# An antibody Fv against Helicobacter bilis virulence-associated protein D

The target was virulence-associated protein D from Helicobacter bilis, possibly a single domain of it. The site was largely helical, combining exposed hydrophobic side chains with acidic and basic patches.

Target sequence: MSLSRKAINFDLSTNELKKHFNNTAEAYSQIKDFMLENGFTHRQYSGYASKEVMDDFSIELLTKRLSRKFTWLSTCVQNFDVTDIGEQHDLTHLFTDRTLQKDKNLIKQELKQ

Starting Fv: VH: QVQLQQSGAELARPGASVKLSCKASGYTFTSYTMNWVKQRTGQGLEWIGEIITQSGTTYYNEKFKGKATLTADKSSSTAYMQLSSLTSEDSAVYFCTRNPWSSSSSVNVLDYWGQGTLVTVSA VL: QAVVTQESALTTSPGETVTLTCRSSTGANIKAFDVNWVQEKPDHLFTGLIGGTSNRVPGVPARFSGSLIGDKAALTITGAQTEDEAIYFCALKGAFSLVFGGGTKLTVL

Folding the sequences together gives this model.
């Protein structure tokens, strides 16, 4: 029994989705709503990550209830995988140019004179 | 024919524990999960948790983690809920109700309910 | 955590159509859940009416139907009868959770 945060990634067949949806974006919206309400955050495209650690039984339960709720899903899924993941770190702050901010402040001081 | 028969009323003191039972008949026990629900007088219903009777896996309402412990005995088709460290806030009627798990009808539905068990915690 | 809101009370008459509603007041998308409707009659007699948002439990009278109307789940009783006087709970079933509304007391006069 593995206890870790879980990442889900899947691919759906556009051709099979069109048999059930005029706008195939609706299929992804329905899955997104389900995942967000059941303890996951949306990553990019069809990627999701659990907010908390989960055991293998719980990820199987989630998947089973997802497939039962959206009966069209069984003919549309091309792959659906789960990966054990660790802690996520946000490194966006490392792209902030603090030198430019210092230069802007020095320019403001010079102009006050 | 489906029946969920719950154990009799409990009278307990603060700090004690009680163990309630819910005996299922008329269906395949492991084809359904068992849910437990609390109803206080003048209050609505509170979900306590769900046990997957086939595996023993449990999921709890966060409010009841540490208060309730769900178990099941497949050989006797009986689900149990133990309430620990009782307080007056635990005085309520407690219900069991089933939800499909591996049956051919996979729609989430709480179709049958037990008759309820009154728990009274008196100081 | 989802908070589920229902009308506290509704009054109808025999033969009338009445609609009970159920919504999440915390903004949770009701389409992400399986909605259950449960009837409580005196002496704690609970009976499941609807599961999966719109699927009638076998044996439940056809006058009961479940649906989604906008951001709400609805239980409609078409041609209410005096024995329909009861408290009706909705419940939102997620993969790992179940949340009950406060219940609607339906009076049939």
């Amino acid at each position: 029994m593995s206890l870790s945060r879980k990442a889900i990634n899947f691919d759906l067949s556009t051709n099979e989705l069109k048999k059930h949806f005029n706008n195939t974006a609706e299929a992804y919206s329905q899955i997104k709503d389900f995942m967000l309400e059941n303890g996951f955050t949306h990553r990019q495209y069809s990627g999701y990550a659990s907010k908390e650690v989960m055991d293998d039984f719980s990820i199987e339960l989630l998947t089973k209830r997802l497939s039962r709720k959206f009966t069209w899903l069984s003919t549309c899924v091309q792959n659906f995988d789960v990966t054990d993941i660790g802690e996520q770190h946000d490194l966006t702050h490392l792209f902030t140019d603090r030198t430019l901010q210092k230069d802007k402040n020095l320019i403001k001081q010079e102009l006050k004179q | 024919q489906v029946q969920l028969q719950q154990s009799g009323a409990e009278l307990a003191r603060p700090g004690a524990s009680v163990k309630l039972s819910c005996k299922a008949s008329g269906y395949t026990f492991t084809s359904y999960t068992m849910n437990w629900v609390k109803q206080r007088t003048g209050q609505g219903l509170e979900w306590i948790g769900e046990i997957i009777t086939q595996s023993g896996t449990t999921y709890y309402n966060e409010k009841f983690k540490g208060k309730a412990t769900l178990t099941a005995d497949k050989s006797s088709s009986t689900a149990y809920m133990q309430l620990s460290s009782l307080t007056s806030e635990d005085s309520a009627v407690y219900f069991c109700t089933r939800n499909p798990w591996s049956s051919s009808s996979s729609v989430n539905v709480l179709d049958y309910w037990g008759q309820g068990t009154l728990v009274t915690v008196s100081a | 955590q989802a908070v589920v809101t229902q009308e506290s009370a509704l009054t109808t008459s025999p033969g009338e159509t009445v609609t009970l509603t159920c919504r999440s007041s915390t903004g949770a998308n009701i389409k992400a859940f399986d909605v259950n409707w449960v009837q409580e009659k005196p002496d704690h007699l609970f009976t499941g009416l609807i599961g999966g948002t719109s699927n009638r439990v076998p044996g439940v009278p056809a006058r009961f139907s479940g649906s989604l109307i906008g951001d709400k789940a609805a239980l409609t009783i078409t041609g209410a009868q005096t024995e329909d006087e009861a408290i009706y709970f909705c419940a939102l079933k997620g993969a790992f959770s179940l949340v009950f509304g406060g219940g609607t007391k339906l009076t049939v006069l």

Numbering is sequential along each chain; antibody residues are marked heavy or light. All structures and outcomes were computed for the binding interface, and none was measured.

## The heavy chain at target Phe57 and Leu61

The first mutant, heavy p.Thr57Gly, removed a CDR-H2 side chain that lay against target Phe57. Predicted binding was essentially unchanged, and the starting design stayed. Glycine made no lasting contact, and heavy Ser106 lost its hydrogen bond to target Arg68, suggesting that neither interaction was essential.

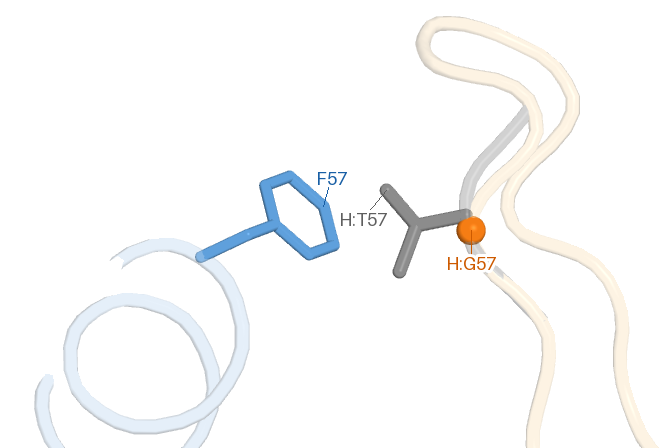
Heavy p.Thr57Gly beside target Phe57, with the old side chain gray, the new one orange and target residues blue. Throughout, dashed lines are the polar contacts of just the one model drawn; the text follows the consensus of the predictions, so the two can differ.

Heavy p.Trp101Tyr changed a CDR-H3 residue that rested on target Leu61 and hydrogen-bonded through its backbone to Arg68. The mutant came out ahead in the prediction and became the best design so far. In a shifted pose, tyrosine contacted target Phe57, Ser58 and Leu61 and hydrogen-bonded to Ser58. Heavy Ser55 and Thr57 gained hydrogen bonds to target Asp55, while heavy Glu50 lost its salt bridge to target Arg65. A smaller ring with a hydroxyl probably suited this partly polar surface, though the gain may have belonged to the whole new pose.

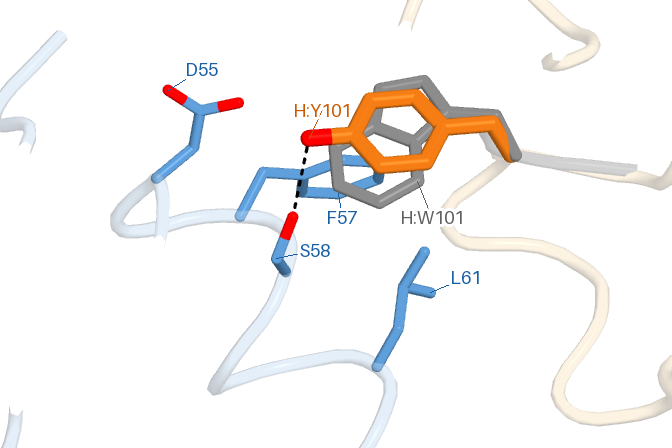
Heavy p.Trp101Tyr with target Asp55, Phe57, Ser58 and Leu61, the old binder laid onto the new pose.

## The light-chain edge and the tip of CDR-H3

In light p.Ala28Phe+p.Ala32Asn+p.Phe33Lys, the original Ala28 grazed target Glu37, Ala32 lay against target Phe34 and Glu37 with a backbone hydrogen bond to Asn38, and Phe33 rested on Glu37 with a backbone bond to Lys69. Predicted binding was far weaker. The pose moved: light Phe28 found no stable partner, light Asn32 hydrogen-bonded to target Asp33, and light Lys33 formed a salt bridge with target Glu37. Exposed polar pairs may have been poor compensation for close packing, but no single substitution could be blamed.

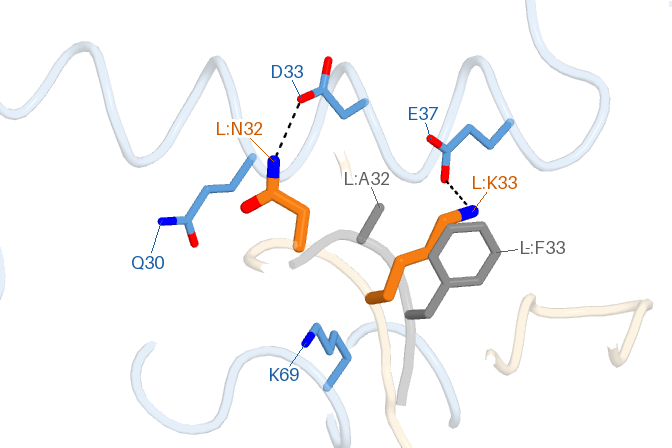
Light p.Ala32Asn+p.Phe33Lys with target Gln30, Asp33, Glu37 and Lys69, the old binder laid onto the new pose.

Heavy p.Ser105Thr added a methyl group to a residue that only brushed target Leu61. This was predicted to destabilize the complex. Threonine did pack against Leu61, but the CDR-H2 hydrogen bonds to target Asp55 disappeared, so the branched side chain may have nudged the heavy chain out of position.

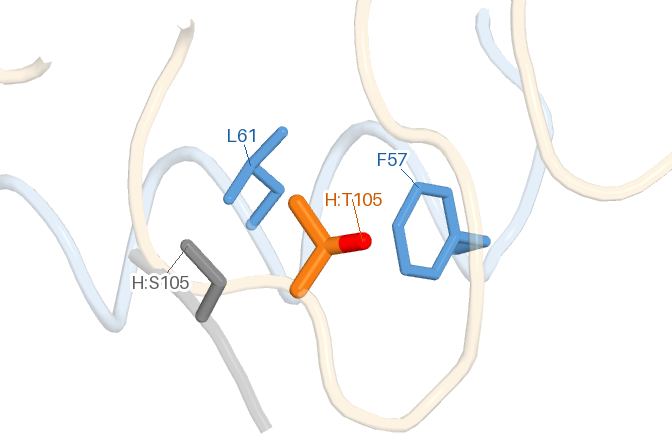
Heavy p.Ser105Thr with target Phe57 and Leu61.

Light p.Gly52Thr placed a side chain in CDR-L2, where glycine had scarcely reached target Arg68. It came out behind in the prediction. Threonine made no persistent contact, and heavy Val107 no longer packed against Arg68. Perhaps the added bulk disturbed the neighboring loops.

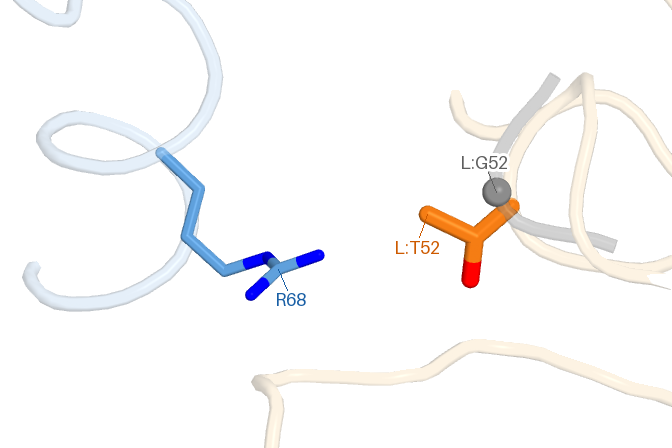
Light p.Gly52Thr near target Arg68.

## The body of CDR-H3 and CDR-L1

The next mutant combined heavy p.Tyr101Gly+p.Asn108Trp with light p.Asn29His. Heavy Tyr101 had covered target Phe57, Ser58 and Leu61, heavy Asn108 had hydrogen-bonded to target Arg65, and light Asn29 to target Asp33 and Glu37. Predicted binding was much weaker. Heavy Trp108 settled against target Leu61 and Arg65, but the glycine and histidine made only glancing contacts. Losing the central ring was a plausible cause, inseparable here from the lost hydrogen bonds.

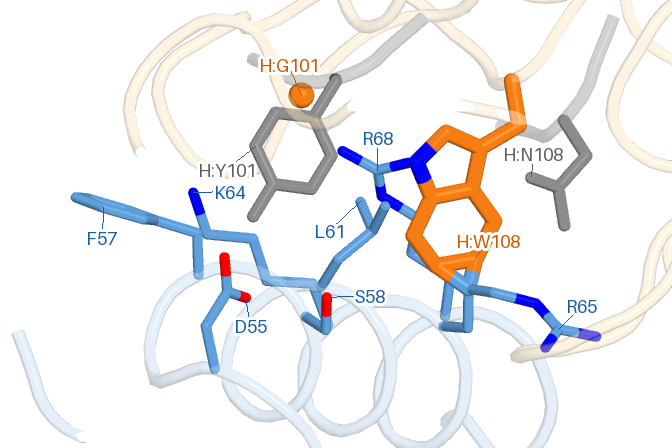
Heavy p.Tyr101Gly+p.Asn108Trp with target Asp55, Phe57, Ser58, Leu61, Lys64, Arg65 and Arg68.

Heavy p.Asn99Gly altered a residue with no consistent target contact. The mutant fell far behind in the prediction. Glycine made no contact either, so direct interactions did not explain the loss. Heavy Tyr101 came away from target Phe57, hinting that a side chain at heavy position 99 helped shape CDR-H3.

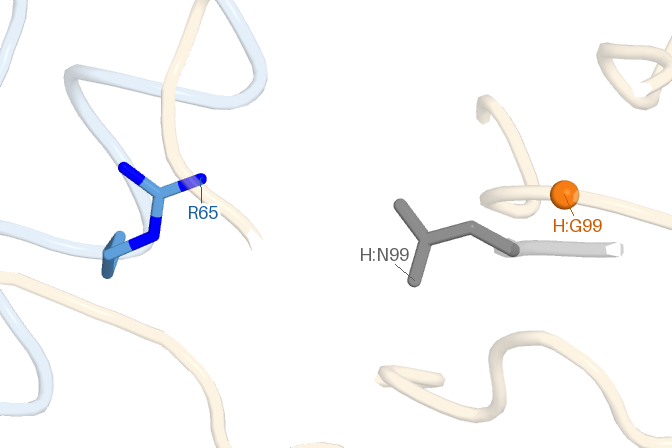
Heavy p.Asn99Gly near target Arg65.

Heavy p.Val107Pro was then joined with light p.Ala32Gly+p.Phe33Tyr. The valine had lain against target Arg68, the alanine against Phe34 and Glu37, and the phenylalanine against Glu37. Together they were predicted to destabilize the complex. Light Tyr33 added a hydrogen bond to target Glu37, but light Gly32 kept only the backbone bond to target Asn38, and the proline hardly reached target Arg65 and Arg68. The lost packing probably outweighed the new bond.

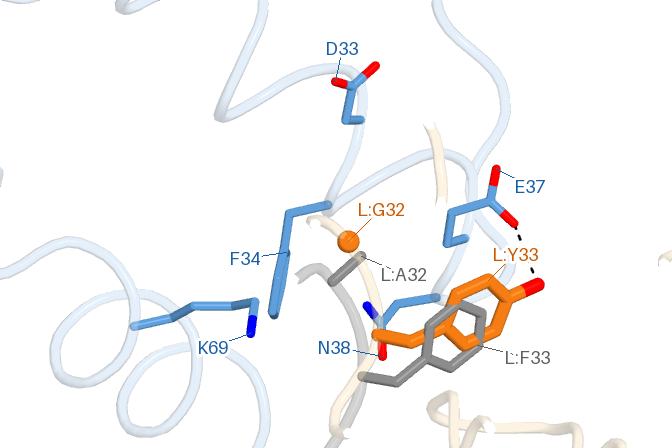
Light p.Ala32Gly+p.Phe33Tyr with target Asp33, Phe34, Glu37, Asn38 and Lys69.

## Around target Arg65 and Arg68

Heavy p.Tyr101Glu put an acid in place of the ring covering target Phe57, Ser58 and Leu61. Predicted binding was far weaker. The pose shifted, and glutamate formed salt bridges with target Arg65 and Arg68, while the hydrogen bonds to target Asp55 were lost. As with the glycine, the likely problem was giving up aromatic packing on the hydrophobic patch.

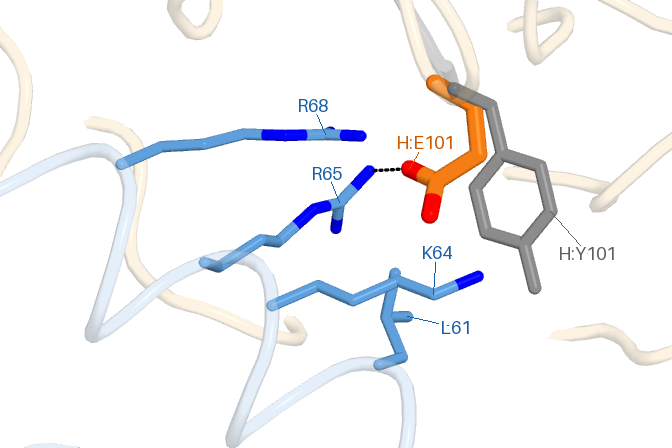
Heavy p.Tyr101Glu with target Leu61, Lys64, Arg65 and Arg68, the old binder laid onto the new pose.

Heavy p.Asn99Ile+p.Asn108Asp came together with light p.Lys93Leu. Of the old residues, only heavy Asn108 held a steady contact, its hydrogen bond to target Arg65. Predicted binding was stronger, and this mutant became the best design so far. In a shifted pose, heavy Asp108 formed salt bridges with target Arg65 and Arg68, light Leu93 packed against Arg65, and heavy Ile99 just reached it. Heavy Glu50 regained its salt bridge, and heavy Ile52 settled onto target Phe57 and Leu61. Adding an acid and removing a lysine near the arginines, while keeping heavy Tyr101, probably improved charge complementarity, although no substitution was tested alone.

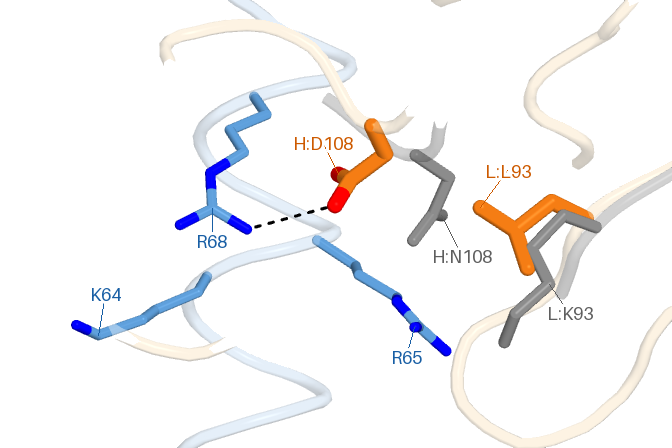
Heavy p.Asn108Asp and light p.Lys93Leu with target Lys64, Arg65 and Arg68, the old binder laid onto the new pose.

Another mutant paired heavy p.Pro100Tyr+p.Asp108His with light p.Ala32Arg. The proline had skimmed target Leu61, Arg65 and Arg68, the aspartate had bridged those arginines, and the alanine had sat against target Asp33 and Glu37. It came out far behind in the prediction, with no reliable pose from which to read contacts. Loss of the acid, added bulk or an altered loop could each have contributed.

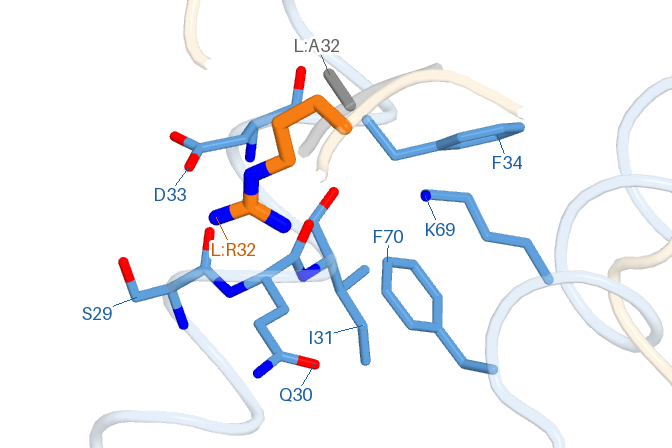
Light p.Ala32Arg with target Ser29, Gln30, Ile31, Asp33, Phe34, Lys69 and Phe70, the mutant laid onto the earlier design's pose.

## CDR-H2 and its neighbors along the helix

In heavy p.Tyr59Phe+p.Tyr101Trp+p.Ser106Gly, the outgoing tyrosines both touched target Leu61, with heavy Tyr59 hydrogen-bonded to target Ser58 and heavy Tyr101 now to target Glu60. The serine only grazed target Arg68. The mutant came out level in the prediction and was not kept. Heavy Phe59 packed against target Ser58 and Leu61, heavy Trp101 against target Phe57, Glu60 and Leu61, and the glycine remained marginal. Aromatic packing seemed able to replace the hydroxyl bonds, so tyrosine's earlier advantage may have depended on context.

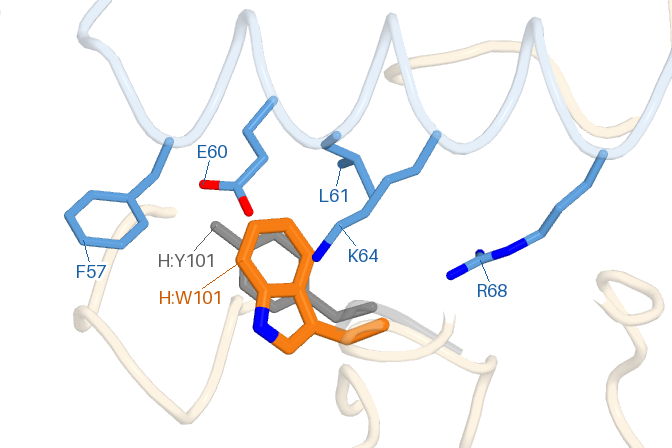
Heavy p.Tyr101Trp with target Phe57, Glu60, Leu61, Lys64 and Arg68.

Heavy p.Ile52Tyr+p.Ser105Gly was combined with light p.Leu93Thr. The isoleucine had rested on target Phe57 and Leu61, the serine's backbone had hydrogen-bonded to Arg68, and the leucine had lain along Arg65. The set was predicted to destabilize the complex greatly, and no dependable pose emerged. Crowding by tyrosine, a looser CDR-H3 or lost leucine packing were all possible causes.

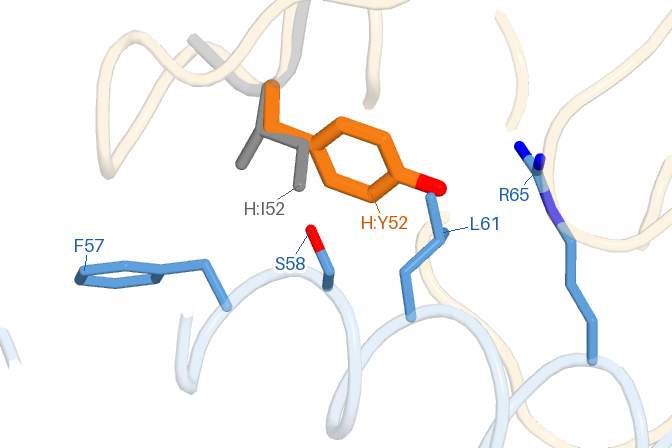
Heavy p.Ile52Tyr with target Phe57, Ser58, Leu61 and Arg65, the mutant laid onto the earlier design's pose.

Heavy p.Tyr59His replaced the ring that hydrogen-bonded to target Ser58 and touched Leu61. Predicted binding stayed about the same, and the substitution was not carried forward. Histidine kept the hydrogen bond and packed against Ser58 instead, suggesting that this position tolerated different rings.

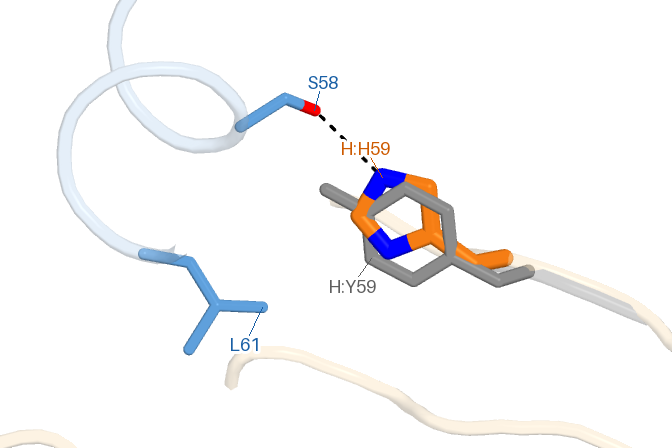
Heavy p.Tyr59His with target Ser58 and Leu61.

## What this surface asks of a binder

The best design overall carried heavy p.Asn99Ile+p.Trp101Tyr+p.Asn108Asp and light p.Lys93Leu. Its interface was confidently modelled, and its predicted binding was far stronger than at the start.

Final Fv: VH: QVQLQQSGAELARPGASVKLSCKASGYTFTSYTMNWVKQRTGQGLEWIGEIITQSGTTYYNEKFKGKATLTADKSSSTAYMQLSSLTSEDSAVYFCTRIPYSSSSSVDVLDYWGQGTLVTVSA VL: QAVVTQESALTTSPGETVTLTCRSSTGANIKAFDVNWVQEKPDHLFTGLIGGTSNRVPGVPARFSGSLIGDKAALTITGAQTEDEAIYFCALLGAFSLVFGGGTKLTVL

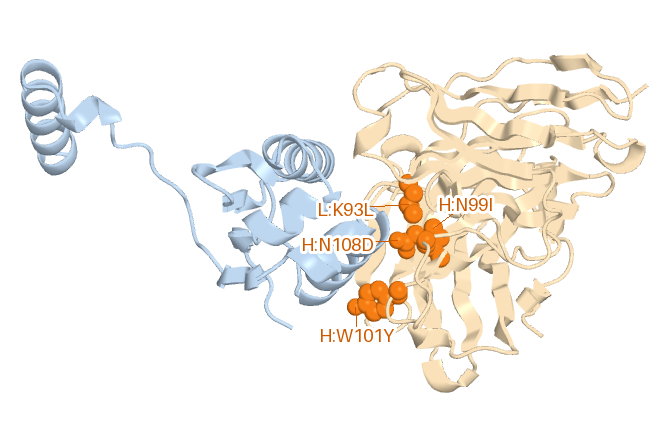
The final complex, with the target pale blue, the binder pale orange and side chains that differ from the start as orange spheres.

The predictions favored covering the target's hydrophobic patch around Phe57, Leu61 and Leu62 with an aromatic ring at heavy 101, supported by heavy Ile52, a ring at heavy 59 and light Phe96, which was never varied. Around target Arg65 and Arg68, they favored acids at heavy 50 and 108 with leucine at light 93, as a combination. Near target Glu37, light Ala32 and Phe33 packed closely, and no mutant that changed them came out ahead.

The predictions argued against glycine at heavy 99, extra bulk at heavy 105 or light 52, and trading the ring at heavy 101 for an acid. New salt bridges accompanied a predicted gain only where the existing hydrophobic packing was largely kept.